The surface that the binder covers on this MarR family transcriptional regulator, from Pseudomonadota, is built from helices, a connecting loop and adjoining strands. It combines hydrophobic side chains with lysines and arginines, whose long stems offer packing surface and whose tips offer charge. The binder is a minibinder of 64 residues with three helices. All structures and binding outcomes described here are computed predictions, and none has been measured.

The target has the sequence: MTDITSDSVAGRRMSRSSAAQSTTNGASRPQPEDGPQTDLVACVELLFFAYRDFTGGPDAVLEEYGFGRAHHRVLHFVHRNPGLRVADLLDILKITKQSLARVLKQLIDKGFIMQRAGNDDRRERRLFVTAKGGRLADKLSIQQIKHIEAALAKAGPGAAEFARRFLFAMITESDRPRVEALVKLASETRA

The starting design has the sequence: QSVWSRRNEAIARFLERKYGLEANSEDSIDAVLDEIERRGTLSDDDFEELIEILLDGEEAEEEQ

The two are predicted to dock like this:
């Protein structure tokens, strides 16, 4: 009369949510191992934790100006792409028109962004950061670059190339050509 | 305190004319823009006009 309940052993195994289990019949738990799926779920969670911590330093800097993440993104892309148009920002950021108007007003009013008319009096208003805006954008970029650099060093040789390929593959497929053109993919990174 | 600029006045007049919402400070302009978003009513033409008003103001001097 063996204590046949393999399940008594399972006391430690306490299948977590395994409703399976009439404990007395613990023999059949044909659950497949979820090795690769478990690793993928871990990646989902790591994206959350990494993003949470990646934004902490920049968020603190921006708070001094009453700015949030949308201000940061506008400032960043205008700084990286002098002469960017408002329509281009909508396409890049995928935010509402009203949200962009508010953020842009605040950046302009506080002297971080300015505009210049195009070559003629067309309605091609082009955006530039001011000297003050460039200093803030650089300060924020330095923090982010240092964070990425430290993480890549811990990830080991070749990590930068694999991380770039992974991040690019995460982008919505129809948007990848636009993103590739916008992101200045560095041929020099290959050197 | 906030400085009520000519640009803010033009924005406030536009918002009152198009949406009937009163704005008399920078904070209330922001609140009106939030309300317009909740209404879902900012047309493409109104957005273009708002951007023109917003950008019609100043070109900040570059520090050399």

At the outset, the binder's first helix meets target K105 and D109, and its second runs along the target from T96 to D109. The third spans a largely hydrophobic stretch from target V86 and L90 to the strand residues Q115, R125 and L127. Each design is made from the running best, initially this starting design, and compared with it. Edits always name binder residues.

The first design carries T41G, in the loop between the second and third helices, where the threonine has no steady contact with the target. Predicted affinity following T41G turns out higher, and the edit is kept. G41 only grazes target Q98, while binder D30 gains a salt bridge to target R102. Glycine allows backbone angles that threonine disfavors, so the loop may let the neighboring helices settle more comfortably.

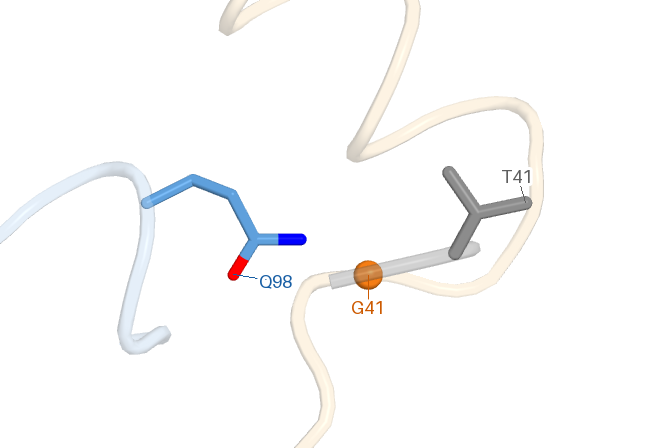
T41G beside target Q98, with the old side chain in gray, the new in orange and target residues in blue, as in all close-ups. Only one of the repeated predictions is pictured each time, with dashes for its possible hydrogen bonds; the text goes by what most predictions agree on, which may be fewer bonds.

E61D shortens an acidic residue in the binder's tail that has no lasting partner on the target. When assessed, the design is predicted to perform like the running best, and the edit is set aside. D61 just brushes target M114, and exchanging one acid for another at so peripheral a site probably changes little.

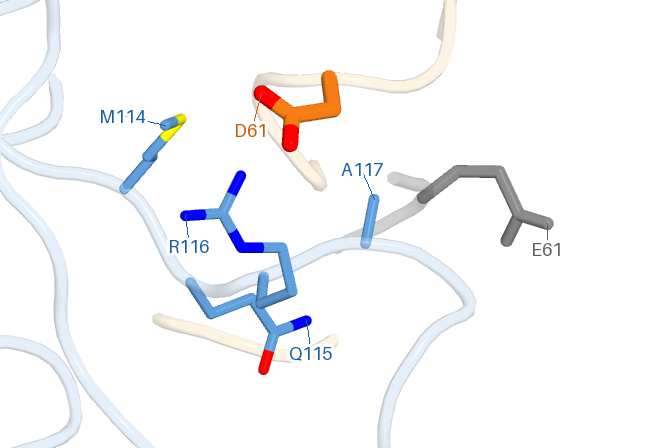
E61D with target M114, Q115, R116 and A117, the old binder laid onto the new pose.

F47Y+L54R alters two residues of the third helix: F47 lies against target V86, L90 and K97, and L54 against target L104, K105 and I108. The variant is predicted to bind the target far worse and is discarded. It cannot be placed reliably, so its contacts are unknown. Burying a hydroxyl or a positive charge among hydrophobic groups and lysines is plausibly costly, but the two effects cannot be separated.

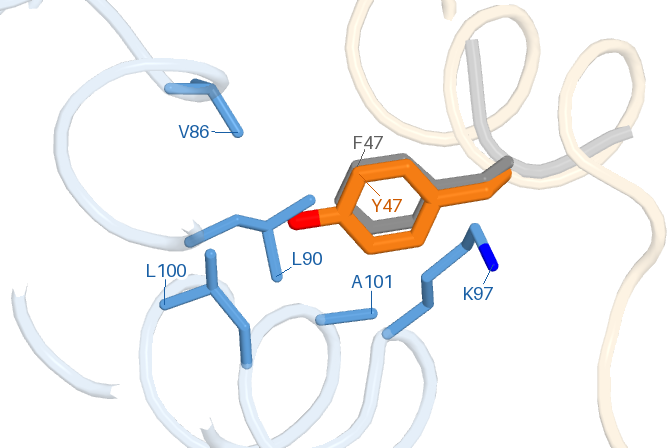
F47Y with target V86, L90, K97, L100 and A101, the variant laid onto the earlier design's pose.

L33D puts an acid in the second helix, where the leucine rests against target R102. The edit severely compromises predicted affinity and is dropped. No dependable binding arrangement emerges. Although aspartate could in principle pair with arginine, this position seems to need a nonpolar side chain along the arginine's stem, and binder D30 and D34 already answer its charge.

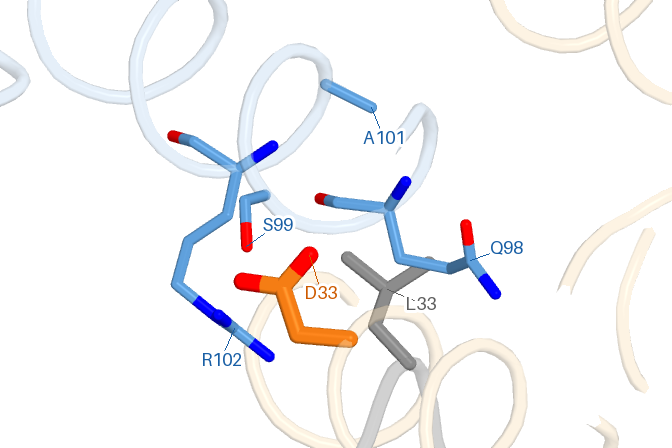
L33D with target Q98, S99, A101 and R102, the variant laid onto the earlier design's pose.

N8K replaces a first-helix asparagine that hydrogen bonds to target K105. Computed affinity following N8K turns out lower, so N8 stays. The binder's placement becomes uncertain. A likely explanation is that lysine cannot accept the hydrogen bond and brings its own positive charge toward K105.

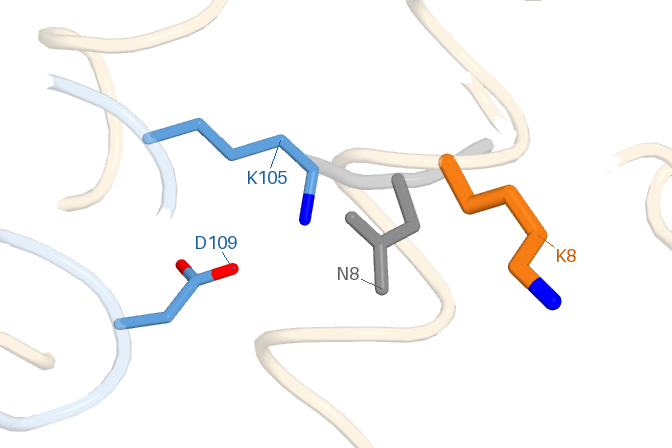
N8K with target K105 and D109.

D34K reverses the charge of a second-helix residue that forms a salt bridge with target R102. The modelled binder performs like the running best, and D34 is retained. K34 lies against R102 despite their like charges, and binder L42 loses its packing against target K97. This salt bridge appears dispensable, perhaps because the lysine's stem supplies packing and binder D30 still pairs with the arginine.

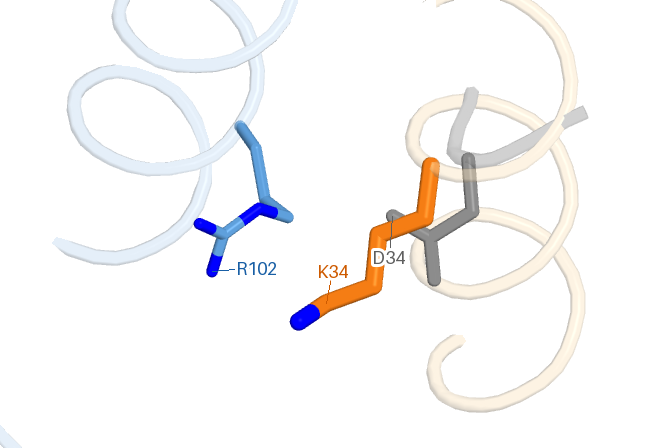
D34K with target R102.

E26G+L42M combines an edit in the second helix with one in the following loop. E26 forms a salt bridge with target K105 while sitting near the like-charged target D109; L42 lies against target K97 and Q98 and has a backbone hydrogen bond with K97. The variant is expected to bind about as well and is not adopted. G26 scarcely reaches K105, M42 keeps the leucine's contacts, and binder E37 gains a hydrogen bond to target T96. The edits could each be neutral, or they could offset one another.

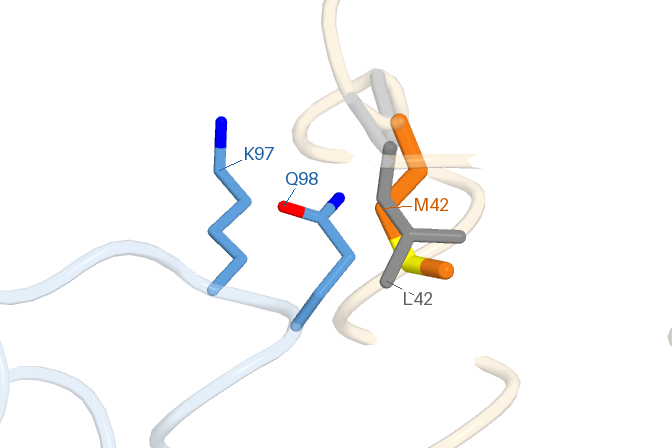
The L42M edit of E26G+L42M, with target K97 and Q98.

L42M is next made alone, replacing the same loop leucine that touches target K97 and Q98. The edit boosts predicted affinity and enters the running best. Here M42 keeps the backbone hydrogen bond to K97 but not the packing, and binder A60 comes to rest on target M114. These contacts do not clearly explain the gain. Comparison with the preceding design does suggest that E26G cancels it, perhaps by removing a salt bridge or loosening the helix.

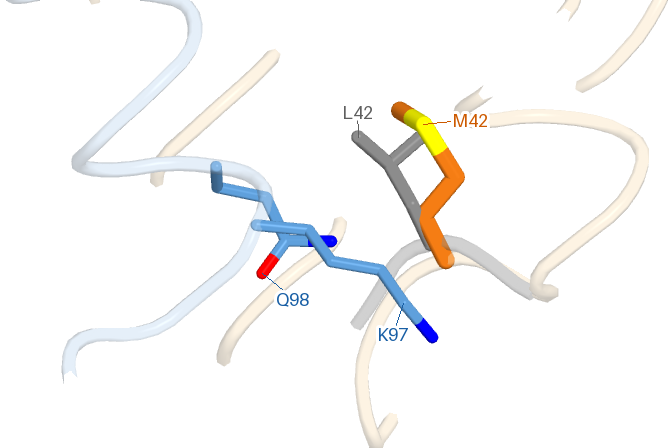
L42M alone, with target K97 and Q98.

R7N changes the first-helix arginine that forms a salt bridge with target D109. Predicted affinity following R7N turns out lower, and the edit is rejected. N7 finds no stable partner, presumably because a short, neutral side chain can neither reach the aspartate nor complement its charge.

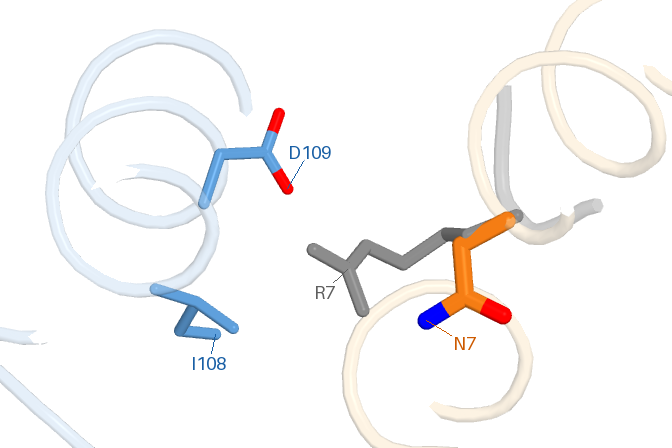
R7N with target I108 and D109.

E52D+L55F changes the third helix where it meets the target's strands. E52 forms a salt bridge with target R125, while L55 lies against target Q115, R125 and L127 and has a backbone hydrogen bond with Q115. On assessment, the design is predicted to outperform the running best, and both edits are carried forward. D52 preserves the salt bridge. F55 loses the hydrogen bond but extends its packing to target I108 and M114, and binder L54 gains contact with target A101. The broader reach of the ring is a plausible cause, although this design isolates neither edit.

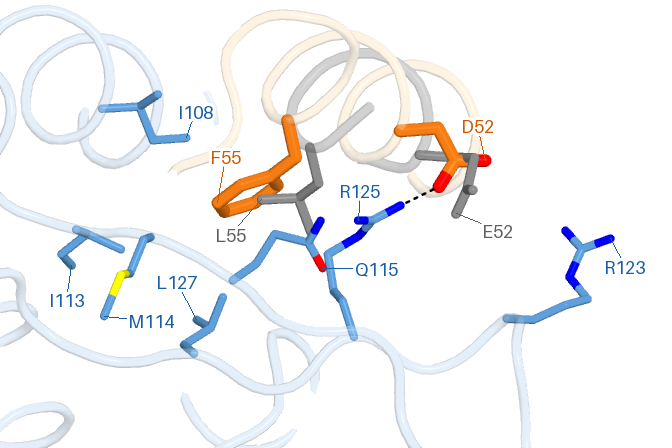
E52D+L55F with target I108, I113, M114, Q115, R123, R125 and L127.

I51A trims a third-helix residue that rests on target V86 and R125. The variant is predicted to bind about as well, and I51 remains. A51 makes only faint contact with those partners, but binder F47 gains packing on target L100, and binder F55 and E58 gain backbone hydrogen bonds with target Q115. These adjustments may compensate for the missing bulk.

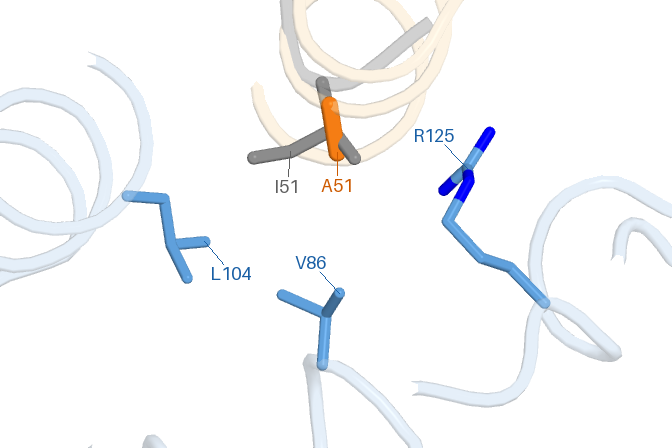
I51A with target V86, L104 and R125.

N8V puts a branched, nonpolar residue in place of the first-helix asparagine that bonds to target K105. The edit compromises computed affinity and is not kept. V8 hardly meets K105, and binder L33 loses its contact with target R102. Neither valine nor lysine has a side chain that accepts a hydrogen bond here, so both results point to the value of the asparagine's amide.

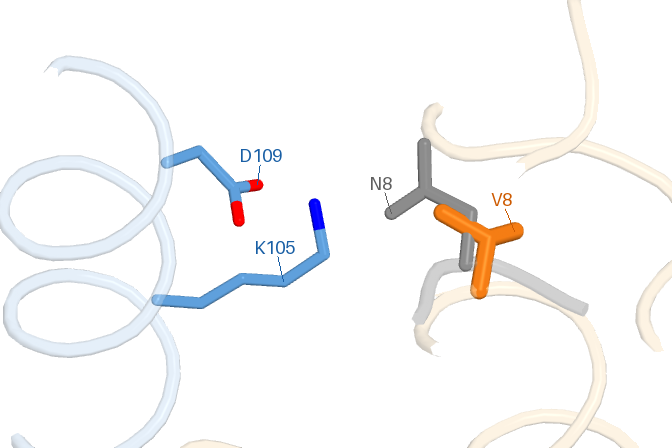
N8V with target K105 and D109.

F55M substitutes a flexible chain for the third-helix ring that covers target I108, M114, Q115, R125 and L127. Modelled affinity following F55M turns out lower, so F55 stays. M55 keeps the other partners but loses M114. With D52 held constant, this supports the idea that the broad, rigid ring itself contributes, and that hydrophobicity alone does not match it.

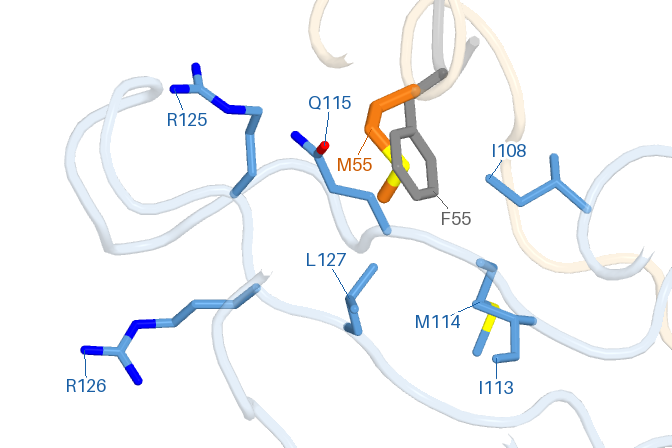
F55M with target I108, I113, M114, Q115, R125, R126 and L127.

L15F enlarges a first-helix residue that makes no persistent contact with the target. The binder is predicted to outperform the running best and takes its place. F15 also stays off the target, but binder L33 gains packing on target Q98 and binder E37 a hydrogen bond to target T96, while binder D30 loses packing on target R102. No direct contact explains the result; the ring may adjust how the binder's helices sit against one another.

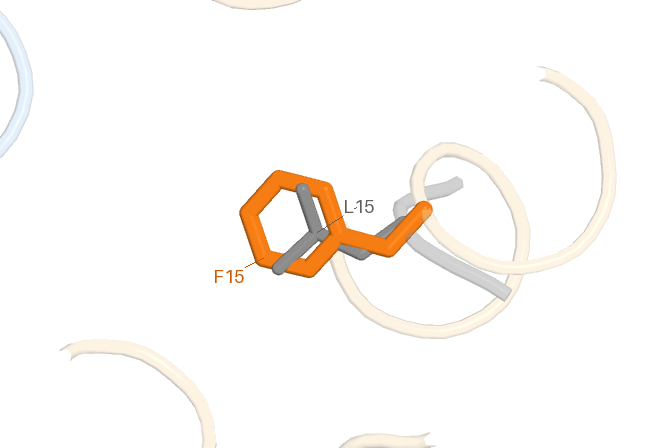
L15F, with no target residue near enough to be drawn.

E26D+E37L alters both ends of the second helix. E26 pairs with target K105 near target D109, and E37 hydrogen bonds to target T96 while lying against it and target Q98. The variant is predicted to bind far worse and is discarded. D26 keeps the same charge partners, and L37 keeps the packing without the hydrogen bond. The binder shifts, and its M42, L54 and F55 lose contacts that the running best makes with target Q98, A101 and I113, respectively. Either the lost polar anchor or the shorter reach to K105 could drive this movement.

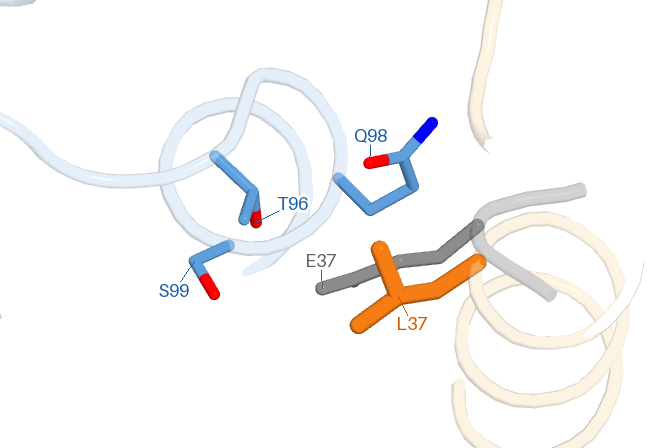
The E37L edit of E26D+E37L, with target T96, Q98 and S99.

I51D+F55Y adds polar groups to the third helix, where I51 touches target V86 and R125, and F55 covers target I108, I113, M114, Q115, R125 and L127. The pair severely compromises predicted affinity and is dropped. No trustworthy arrangement of the complex is found. Since alanine is tolerated at position 51, lost bulk is an unlikely explanation. Burial of the carboxylate, the tyrosine hydroxyl or both is more plausible.

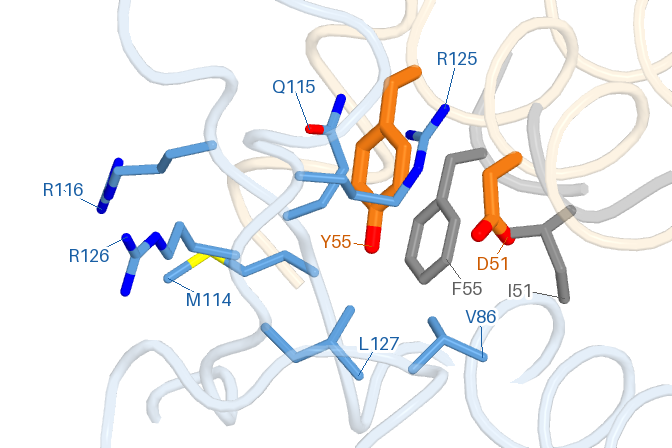
I51D+F55Y with target V86, M114, Q115, R116, R125, R126 and L127, the variant laid onto the earlier design's pose.

R7I places a hydrophobic residue where the first-helix arginine pairs with target D109. Predicted affinity following R7I turns out lower, and R7 is retained. I7 has no steady hold on the target; binder D52 gains contact with target R122, while binder L54 loses target A101. As with asparagine, the likely cost is the missing salt bridge.

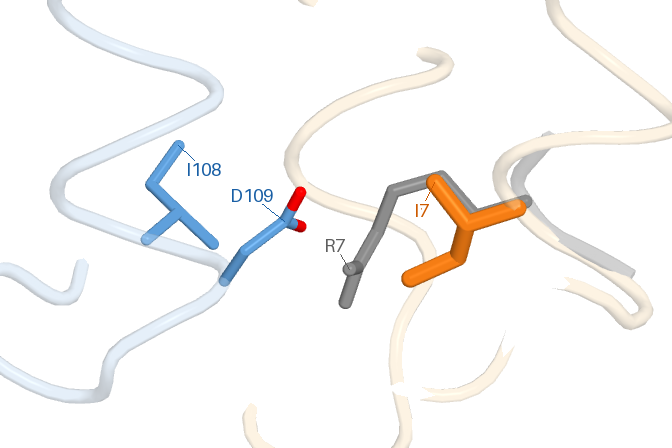
R7I with target I108 and D109.

The best design overall carries L15F+T41G+L42M+E52D+L55F. It is predicted to bind far better than the starting design, and its interface is modelled with confidence.

Its sequence is: QSVWSRRNEAIARFFERKYGLEANSEDSIDAVLDEIERRGGMSDDDFEELIDILFDGEEAEEEQ

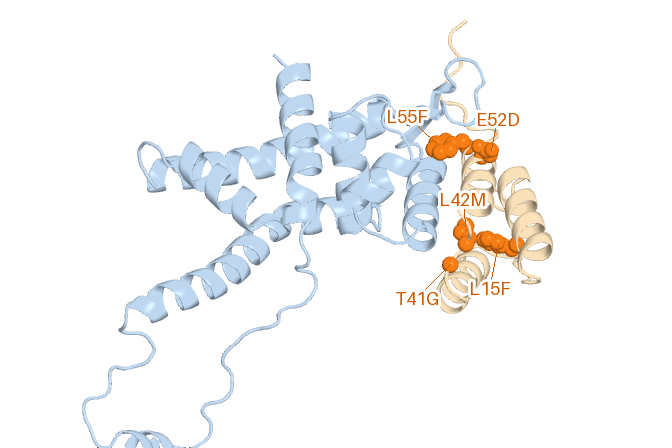
The whole final complex, with the target in pale blue, the binder in pale orange and the side chains that differ from the start as orange spheres.

The predictions favor a binder with a nonpolar face on its third helix: F47 against target V86, L90 and K97, L54 against target A101 and K105, and F55 spread across target I108 and the strands. Phenylalanine suits position 55 better than methionine, whereas position 51 tolerates a small nonpolar residue. Both designs that put charge and a hydroxyl on this face fare far worse, though the individual edits are not resolved. In the second helix, position 33 likewise favors leucine over an acid, even beside target R102.

Around this core, the predictions favor particular polar partners: a long, positive side chain at binder position 7 for target D109, and a hydrogen bond acceptor at position 8 for target K105. Binder E26 and E37, facing target K105 and T96, are best retained, on the less direct evidence of paired edits. An acid at binder position 52 pairs with target R125, while the salt bridge from position 34 appears optional. Glycine at 41, methionine at 42 and phenylalanine at 15 are also favored, probably for how they shape the binder. The main things to avoid are polar groups in the hydrophobic contacts and the loss of the first helix's partners for target K105 and D109.